Substitutions in a minibinder against a DUF86 protein

The target is a DUF86 domain-containing protein from Actinomycetota.

Target sequence: MVDVSRIDELLTMLARYVRILRKLAELPLDEYQKDPRNFGSAERFLQLAIETTLSIGHHIIATSGFDQPTSYADVFRVMGKERVLKMDFAATLEPMARMRNRLVHHYEDIEPARVYEVLRTHLDDFDRFARAIAEYIEAVQS

Starting minibinder sequence: SLSVQELFDALKEAFAGDALIVFVLERKQKRYEEDGGDDDDDSEIAIEYKQSLFDIVNLLKNA

Predicted starting complex, target first:
Amino acid sequence: MVDVSRIDELLTMLARYVRILRKLAELPLDEYQKDPRNFGSAERFLQLAIETTLSIGHHIIATSGFDQPTSYADVFRVMGKERVLKMDFAATLEPMARMRNRLVHHYEDIEPARVYEVLRTHLDDFDRFARAIAEYIEAVQS
Amino acid sequence: SLSVQELFDALKEAFAGDALIVFVLERKQKRYEEDGGDDDDDSEIAIEYKQSLFDIVNLLKNA
Repeated sequence: MVDVSRIDELLTMLARYVRILRKLAELPLDEYQKDPRNFGSAERFLQLAIETTLSIGHHIIATSGFDQPTSYADVFRVMGKERVLKMDFAATLEPMARMRNRLVHHYEDIEPARVYEVLRTHLDDFDRFARAIAEYIEAVQS
Repeated sequence: SLSVQELFDALKEAFAGDALIVFVLERKQKRYEEDGGDDDDDSEIAIEYKQSLFDIVNLLKNA
């Protein structure tokens, strides 16, 4: 059984991380790049936002008895397969798992401009994800 | 003191520019209403709910 209280805690944390990221995205690129505190924060909070999204997915997969994912990208595939997310939207989220891996494992040389582009063009994906999760929960809790 | 509805409306206004935060607040209000909550400031459920809204605000202000 899905723990709705746990999901809502995770959605609240996601909202916090996305709010920080949107503030960083408001900086002009040159100001963003000038201070390591800007792009260092963006990298960390983007990692946390993605990990929160994955945690929500893992919880639903585990508590609903869906097939266990074989990787972080597979989490979104399973959610699409099981119609927790629309399949085309789930497919657009798979790069998010790869970005998380780069932020964690491939370390010191992520170009600040690459993360900045994500902040400018993909933060709405977190909003769409949150709404899709809430719609799913409402459907299964009714 | 503020009623439940007055506090909720004030928070939606305070965070109006952040659709995800407004969404989280709206989910919390919906669950309060589904659990039998109303605008009665003195009920135990209303007091607990208002506290949970302040906790969320404190978490978000540190963002």

Nothing here is measured in the lab: the structures and the effects on binding are all computational predictions.

The first candidate, L20I in the binder's second helix, ranks about level with the starting design. Leucine rests against target L14, A15 and V18. Isoleucine lets go of V18 and reaches target L11, F126, D127 and A130, while nearby binder residues gain some contacts and lose others. Either hydrophobic shape seems acceptable, and the starting design remains the running best.

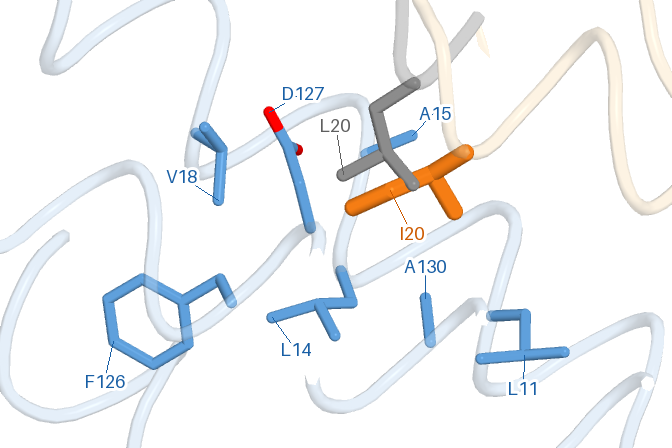
L20I, with the old side chain in gray, the new one in orange, and target residues including L14, A15, V18 and D127 in blue. These views use one predicted model apiece and draw its polar contacts as dashes; a bond that most other predictions lack is treated as absent in the text.

V24L, one turn along the same helix, leaves predicted binding about where it was. Valine touches target L11 and T12, whereas the longer leucine holds only L11, and binder L20, F23 and R31 each lose some packing. The extra bulk brings no apparent benefit, so valine stays.

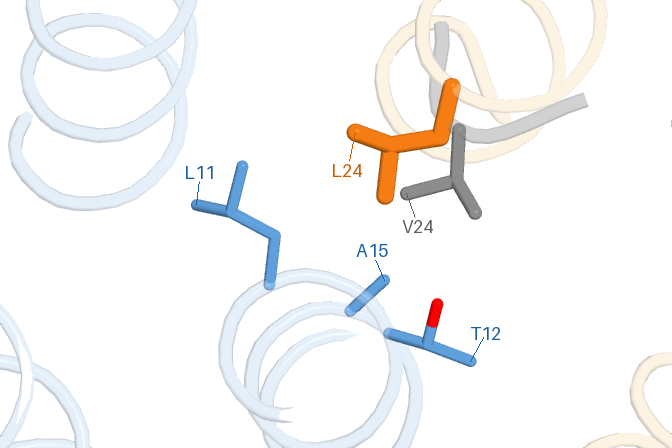
V24L beside target L11, T12 and A15.

In the binder's first helix, F15Q ranks lower than the running best. Phenylalanine lies against target R19, but with glutamine the binder cannot be placed reliably on the target. An aromatic ring is a good partner for arginine, and losing it may be the cost.

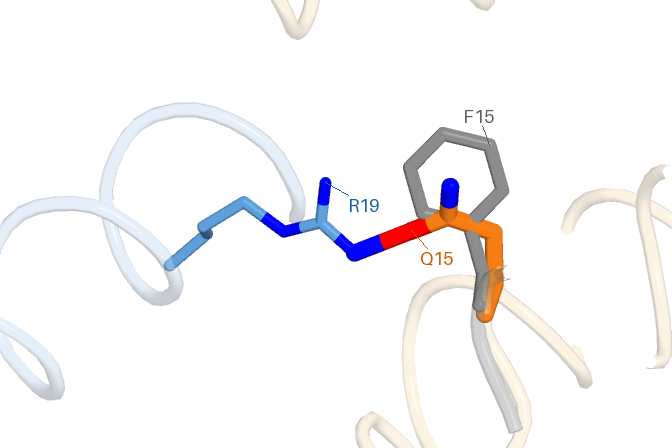
F15Q beside target R19.

F15D, at the same position, is predicted to weaken binding. Aspartate could in principle replace the ring's packing on target R19 with a charge pair, but this candidate has no dependable bound structure to show one. Phenylalanine is retained.

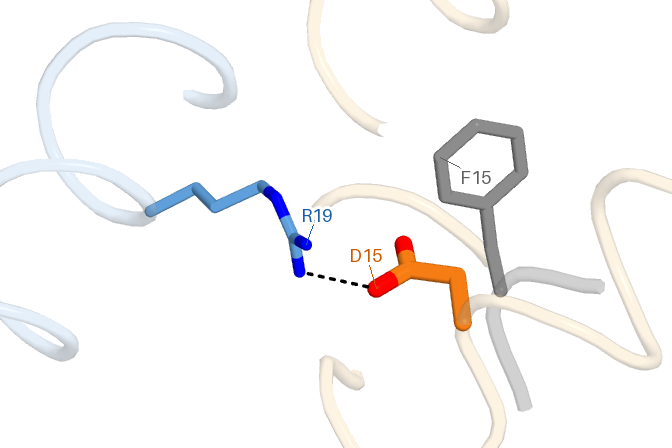
F15D beside target R19.

Reversing a charge in the second helix with E34R makes little difference to the ranking. Arginine turns a like-charge encounter with target E138 into a salt bridge, and binder R31 moves from target V4 to S5. However, binder K30 loses its own bridge to E138, so the gain and loss may cancel. The substitution is not kept.

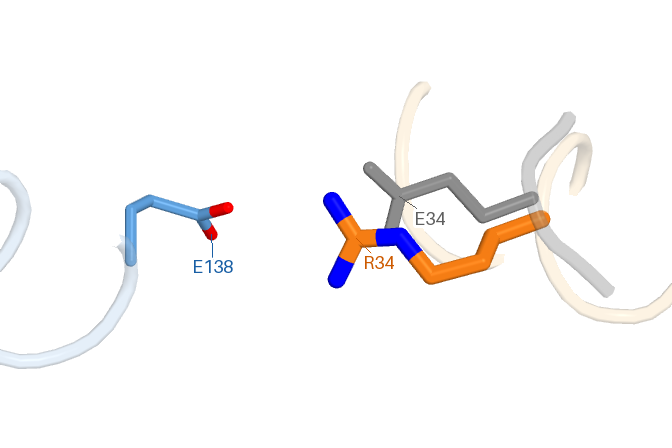
E34R near target E138.

K30Y, a turn earlier in that helix, ranks lower. Tyrosine cannot make lysine's salt bridge to target E138, and the position of the binder becomes uncertain. Without reliable new contacts, it is unclear whether the missing charge or the bulky ring matters.

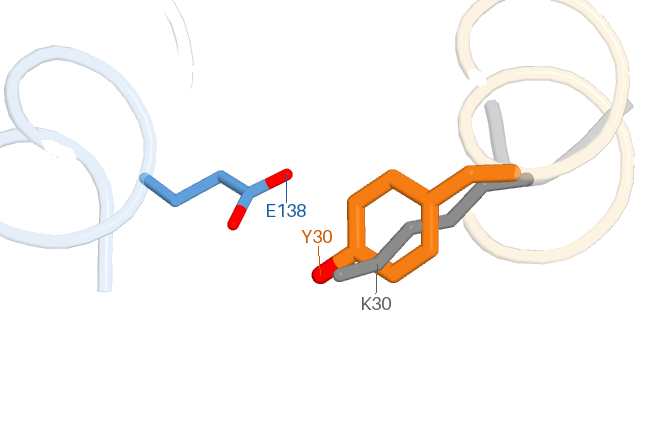
K30Y near target E138.

F23L, also in the second helix, is predicted to strengthen binding by a large margin. Leucine sits against the same target residues as phenylalanine: A130, R131 and A134. Elsewhere, binder K30 adds packing with target E138, while binder R27, R31 and I56 lose theirs with target A134, V4 and T12, respectively. These contacts do not explain so large a gain, though a smaller side chain may fit this alanine-lined surface more comfortably. This candidate becomes the running best, and F23L is carried forward.

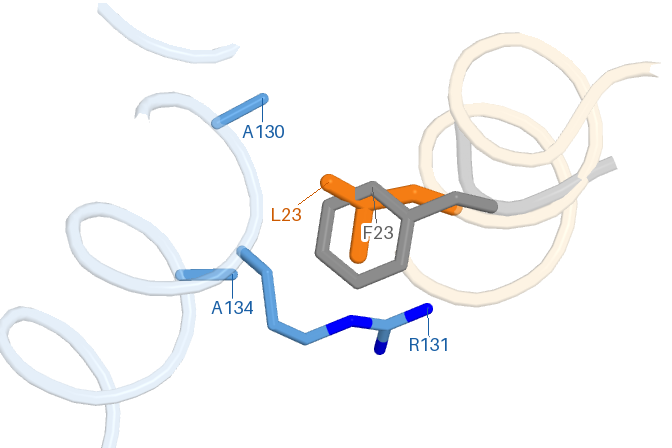
F23L against target A130, R131 and A134.

With R27P, in the middle of the second helix, the design ranks far lower. Arginine forms salt bridges to target D8 and E138, linking two target helices, and the proline candidate has no trustworthy placement. Proline removes the charge and lacks the backbone hydrogen bond donor that a helix needs, so both effects probably contribute.

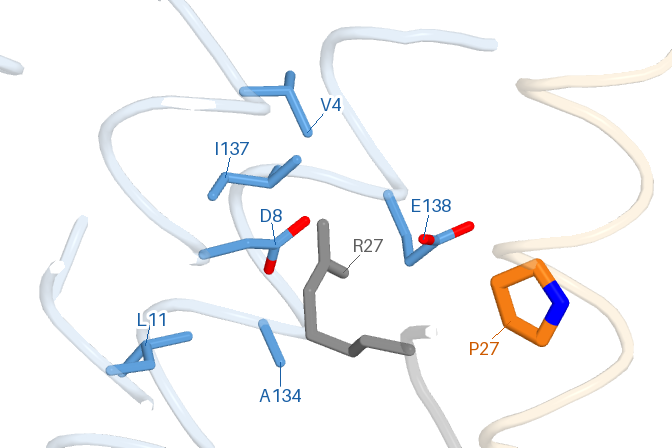
R27P laid onto the earlier design's pose, with target residues including D8, L11, A134 and E138.

Near the start of that helix, I21K is predicted to weaken binding greatly. Lysine still touches target R19, as isoleucine does, but brings a positive charge next to it. Binder F15 and D18 lose their packing and salt bridge, respectively, with that arginine. Repulsion is the likely cause, and a new contact between binder R27 and target I137 does not make up for it.

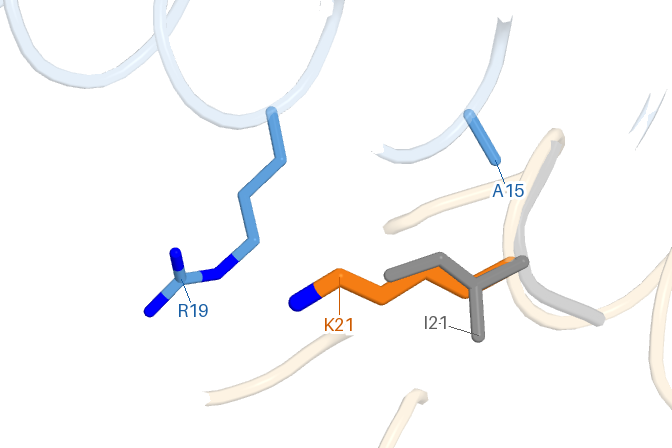
I21K beside target A15 and R19.

N62F, at the end of the binder's third helix, ranks about the same as the running best and is set aside. Asparagine only grazes target R16, and phenylalanine does little more than brush R16 and I20. The position seems too peripheral for a ring to matter.

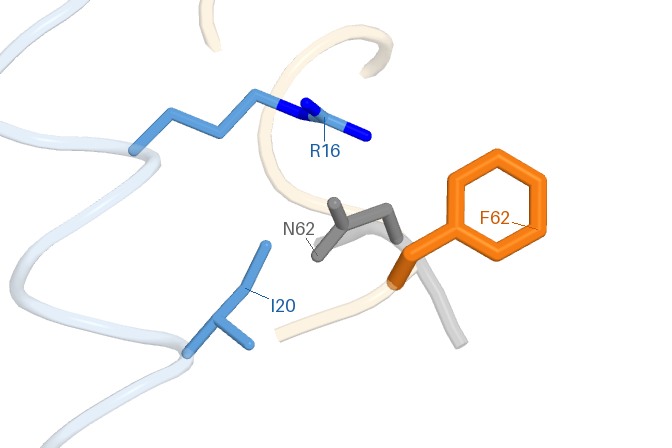
N62F near target R16 and I20.

Predicted binding holds roughly steady with K30I. Isoleucine gives up lysine's salt bridge and nearly all contact with target E138, while binder R27 picks up target I137. Lysine stays, but its bridge appears dispensable here, which suggests that lost charge alone may not explain the K30Y result.

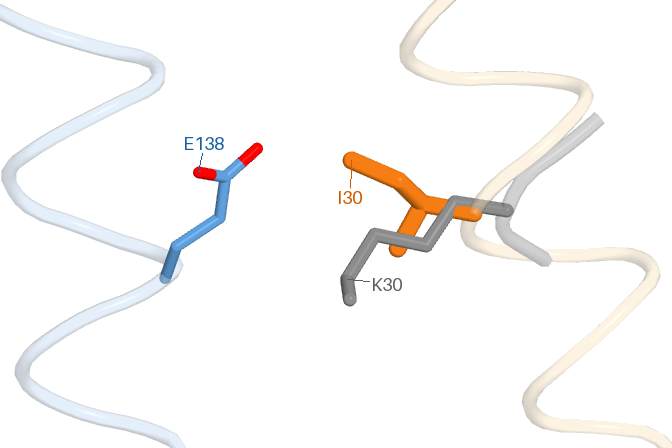
K30I near target E138.

F15D, now on the design carrying F23L, ranks about even with the running best. Aspartate replaces the ring's packing with a salt bridge to target R19, while D18 in the binder's adjoining loop loses its own. This apparent trade is not kept. The same substitution ranks lower in the starting design, so its effect seems to depend on the rest of the interface.

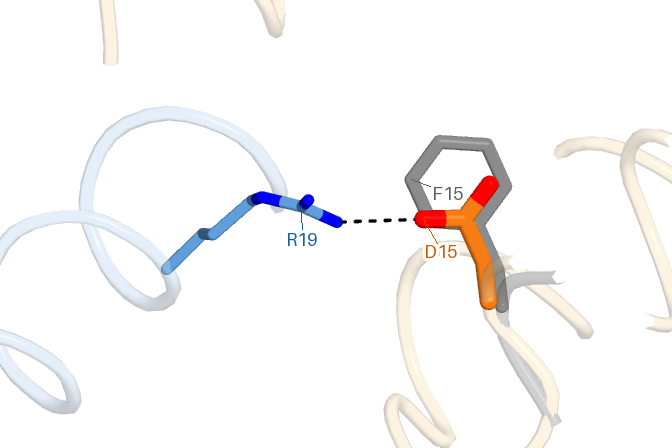
F15D with target R19.

The second-helix substitution E26W ranks far lower. Glutamate only skims target R131, and tryptophan finds no lasting partner. The whole binder shifts: its V4 meets target A134 and E135 and its F8 meets target D127, while its F15 leaves target R19 and its L20 leaves target L14 and V18. The large ring may be hard to accommodate in the original arrangement.

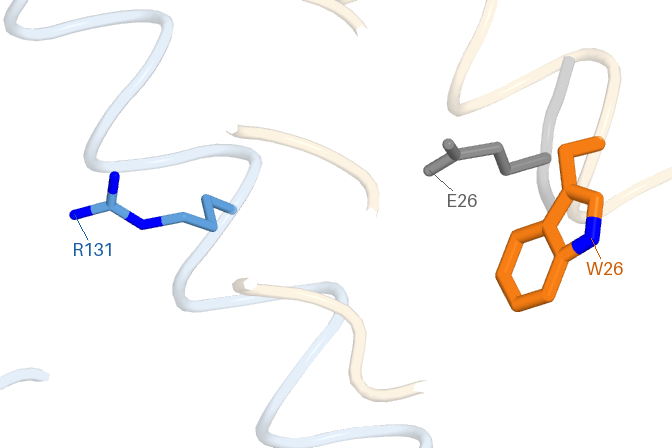
E26W near target R131.

Back in the first helix, F15I is predicted to weaken binding. Isoleucine does not maintain phenylalanine's contact with target R19, although binder A63 gains one with target R16. Hydrophobicity alone seems insufficient here, perhaps because a short, branched side chain lacks the ring's reach.

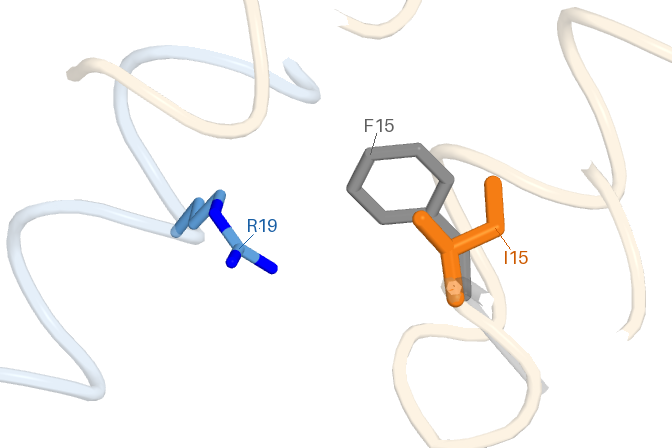
F15I beside target R19.

L20T ranks lower than the running best. Threonine keeps target A15, adds A130 and hydrogen bonds to target D127, which binder A19 now also touches. But leucine's contacts with target L14 and V18 disappear. Since isoleucine is tolerated here in the starting design, the likely lesson is that polar bonds do not repay the loss of hydrophobic bulk.

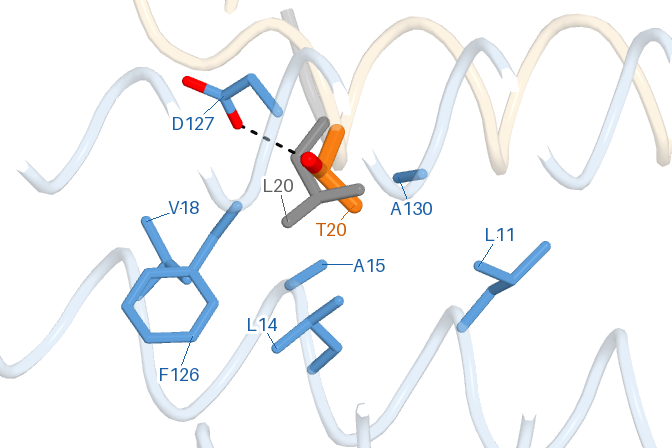
L20T among target residues including L14, A15, V18, D127 and A130.

K30R produces no clear change in rank. Arginine preserves the salt bridge to target E138 without lysine's accompanying packing. The two positive side chains look interchangeable, and lysine remains.

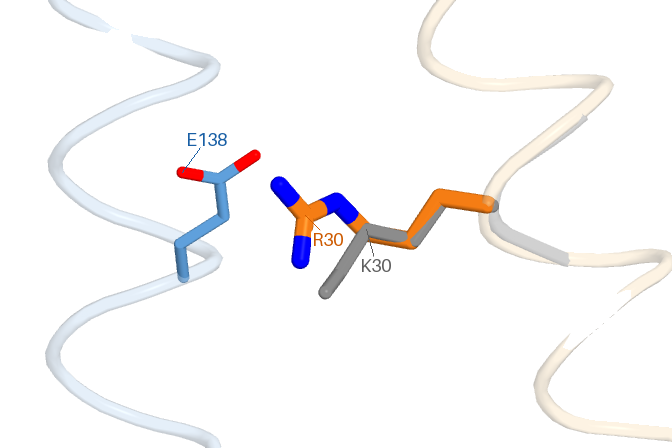
K30R near target E138.

Next door, R31H leaves predicted binding essentially unchanged. The salt bridge to target D8 becomes a hydrogen bond, and binder K30 loses its bridge to target E138. Binder R27 pairs with both acidic residues, which may cushion the losses. The running best stays as it is.

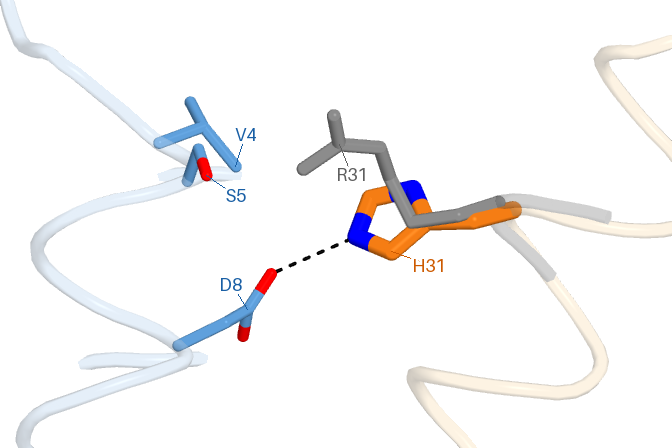
R31H beside target V4, S5 and D8.

In the third helix, L60D ranks on a par with the running best. Leucine leans on target R16, whereas aspartate forms salt bridges with target R19 and K23, and binder K30 loses some packing with target E138. This basic patch seems to accept either packing or an opposite charge. Leucine is retained.

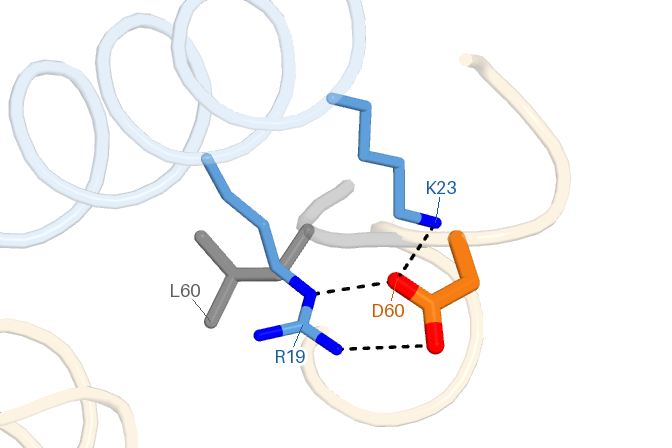
L60D with target R19 and K23, the old binder laid onto the new pose.

I56L, a turn earlier in the third helix, ranks higher and becomes the running best. Isoleucine has no consistent target contact in the design carrying F23L, and leucine only just reaches target T12. So faint a contact does not explain the gain.

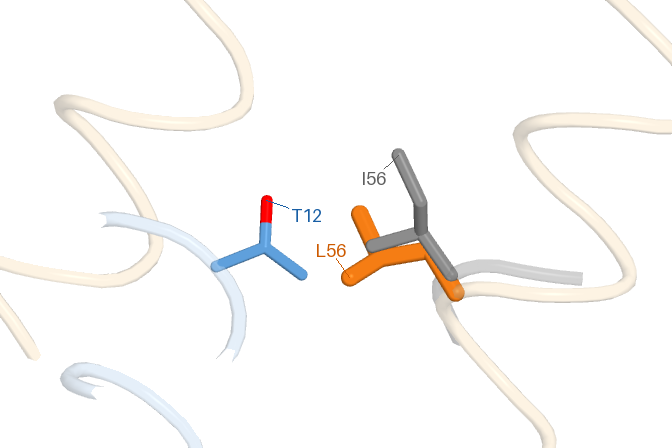
I56L near target T12.

The best design overall carries F23L and I56L. It ranks far higher than the start, and its interface is predicted with confidence.

Final minibinder sequence: SLSVQELFDALKEAFAGDALIVLVLERKQKRYEEDGGDDDDDSEIAIEYKQSLFDLVNLLKNA

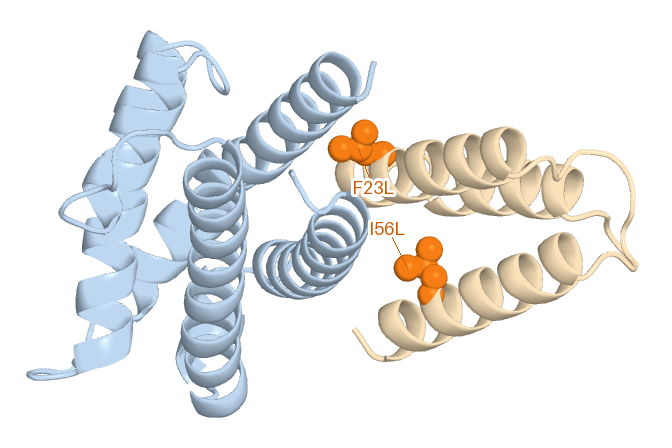
The whole final complex, with the target in pale blue, the binder in pale orange, and the F23L and I56L side chains as orange spheres.

Against this target, the predictions favor a second helix with a face of medium-sized hydrophobic side chains. That means leucine or isoleucine at binder position 20 against target L14 and A15, valine or leucine at 24 against target L11, and above all leucine rather than phenylalanine at 23 against target A130, R131 and A134. Beside this face, they favor arginine at 27 to bridge target D8 and E138. The salt bridges from binder positions 30 and 31 appear more negotiable.

Around the target's basic patch, phenylalanine at binder position 15 is the most dependable partner for target R19. Binder L59 holds target R16 through packing and a backbone hydrogen bond, and binder A63 meets target R19, I20 and K23, though neither is varied here. Binder position 60 takes leucine or aspartate, and leucine is preferred to isoleucine at 56. In the binder, the predictions disfavor proline at 27, lysine at 21, threonine at 20, tryptophan at 26, tyrosine at 30, and glutamine or isoleucine at 15, where aspartate is at best neutral.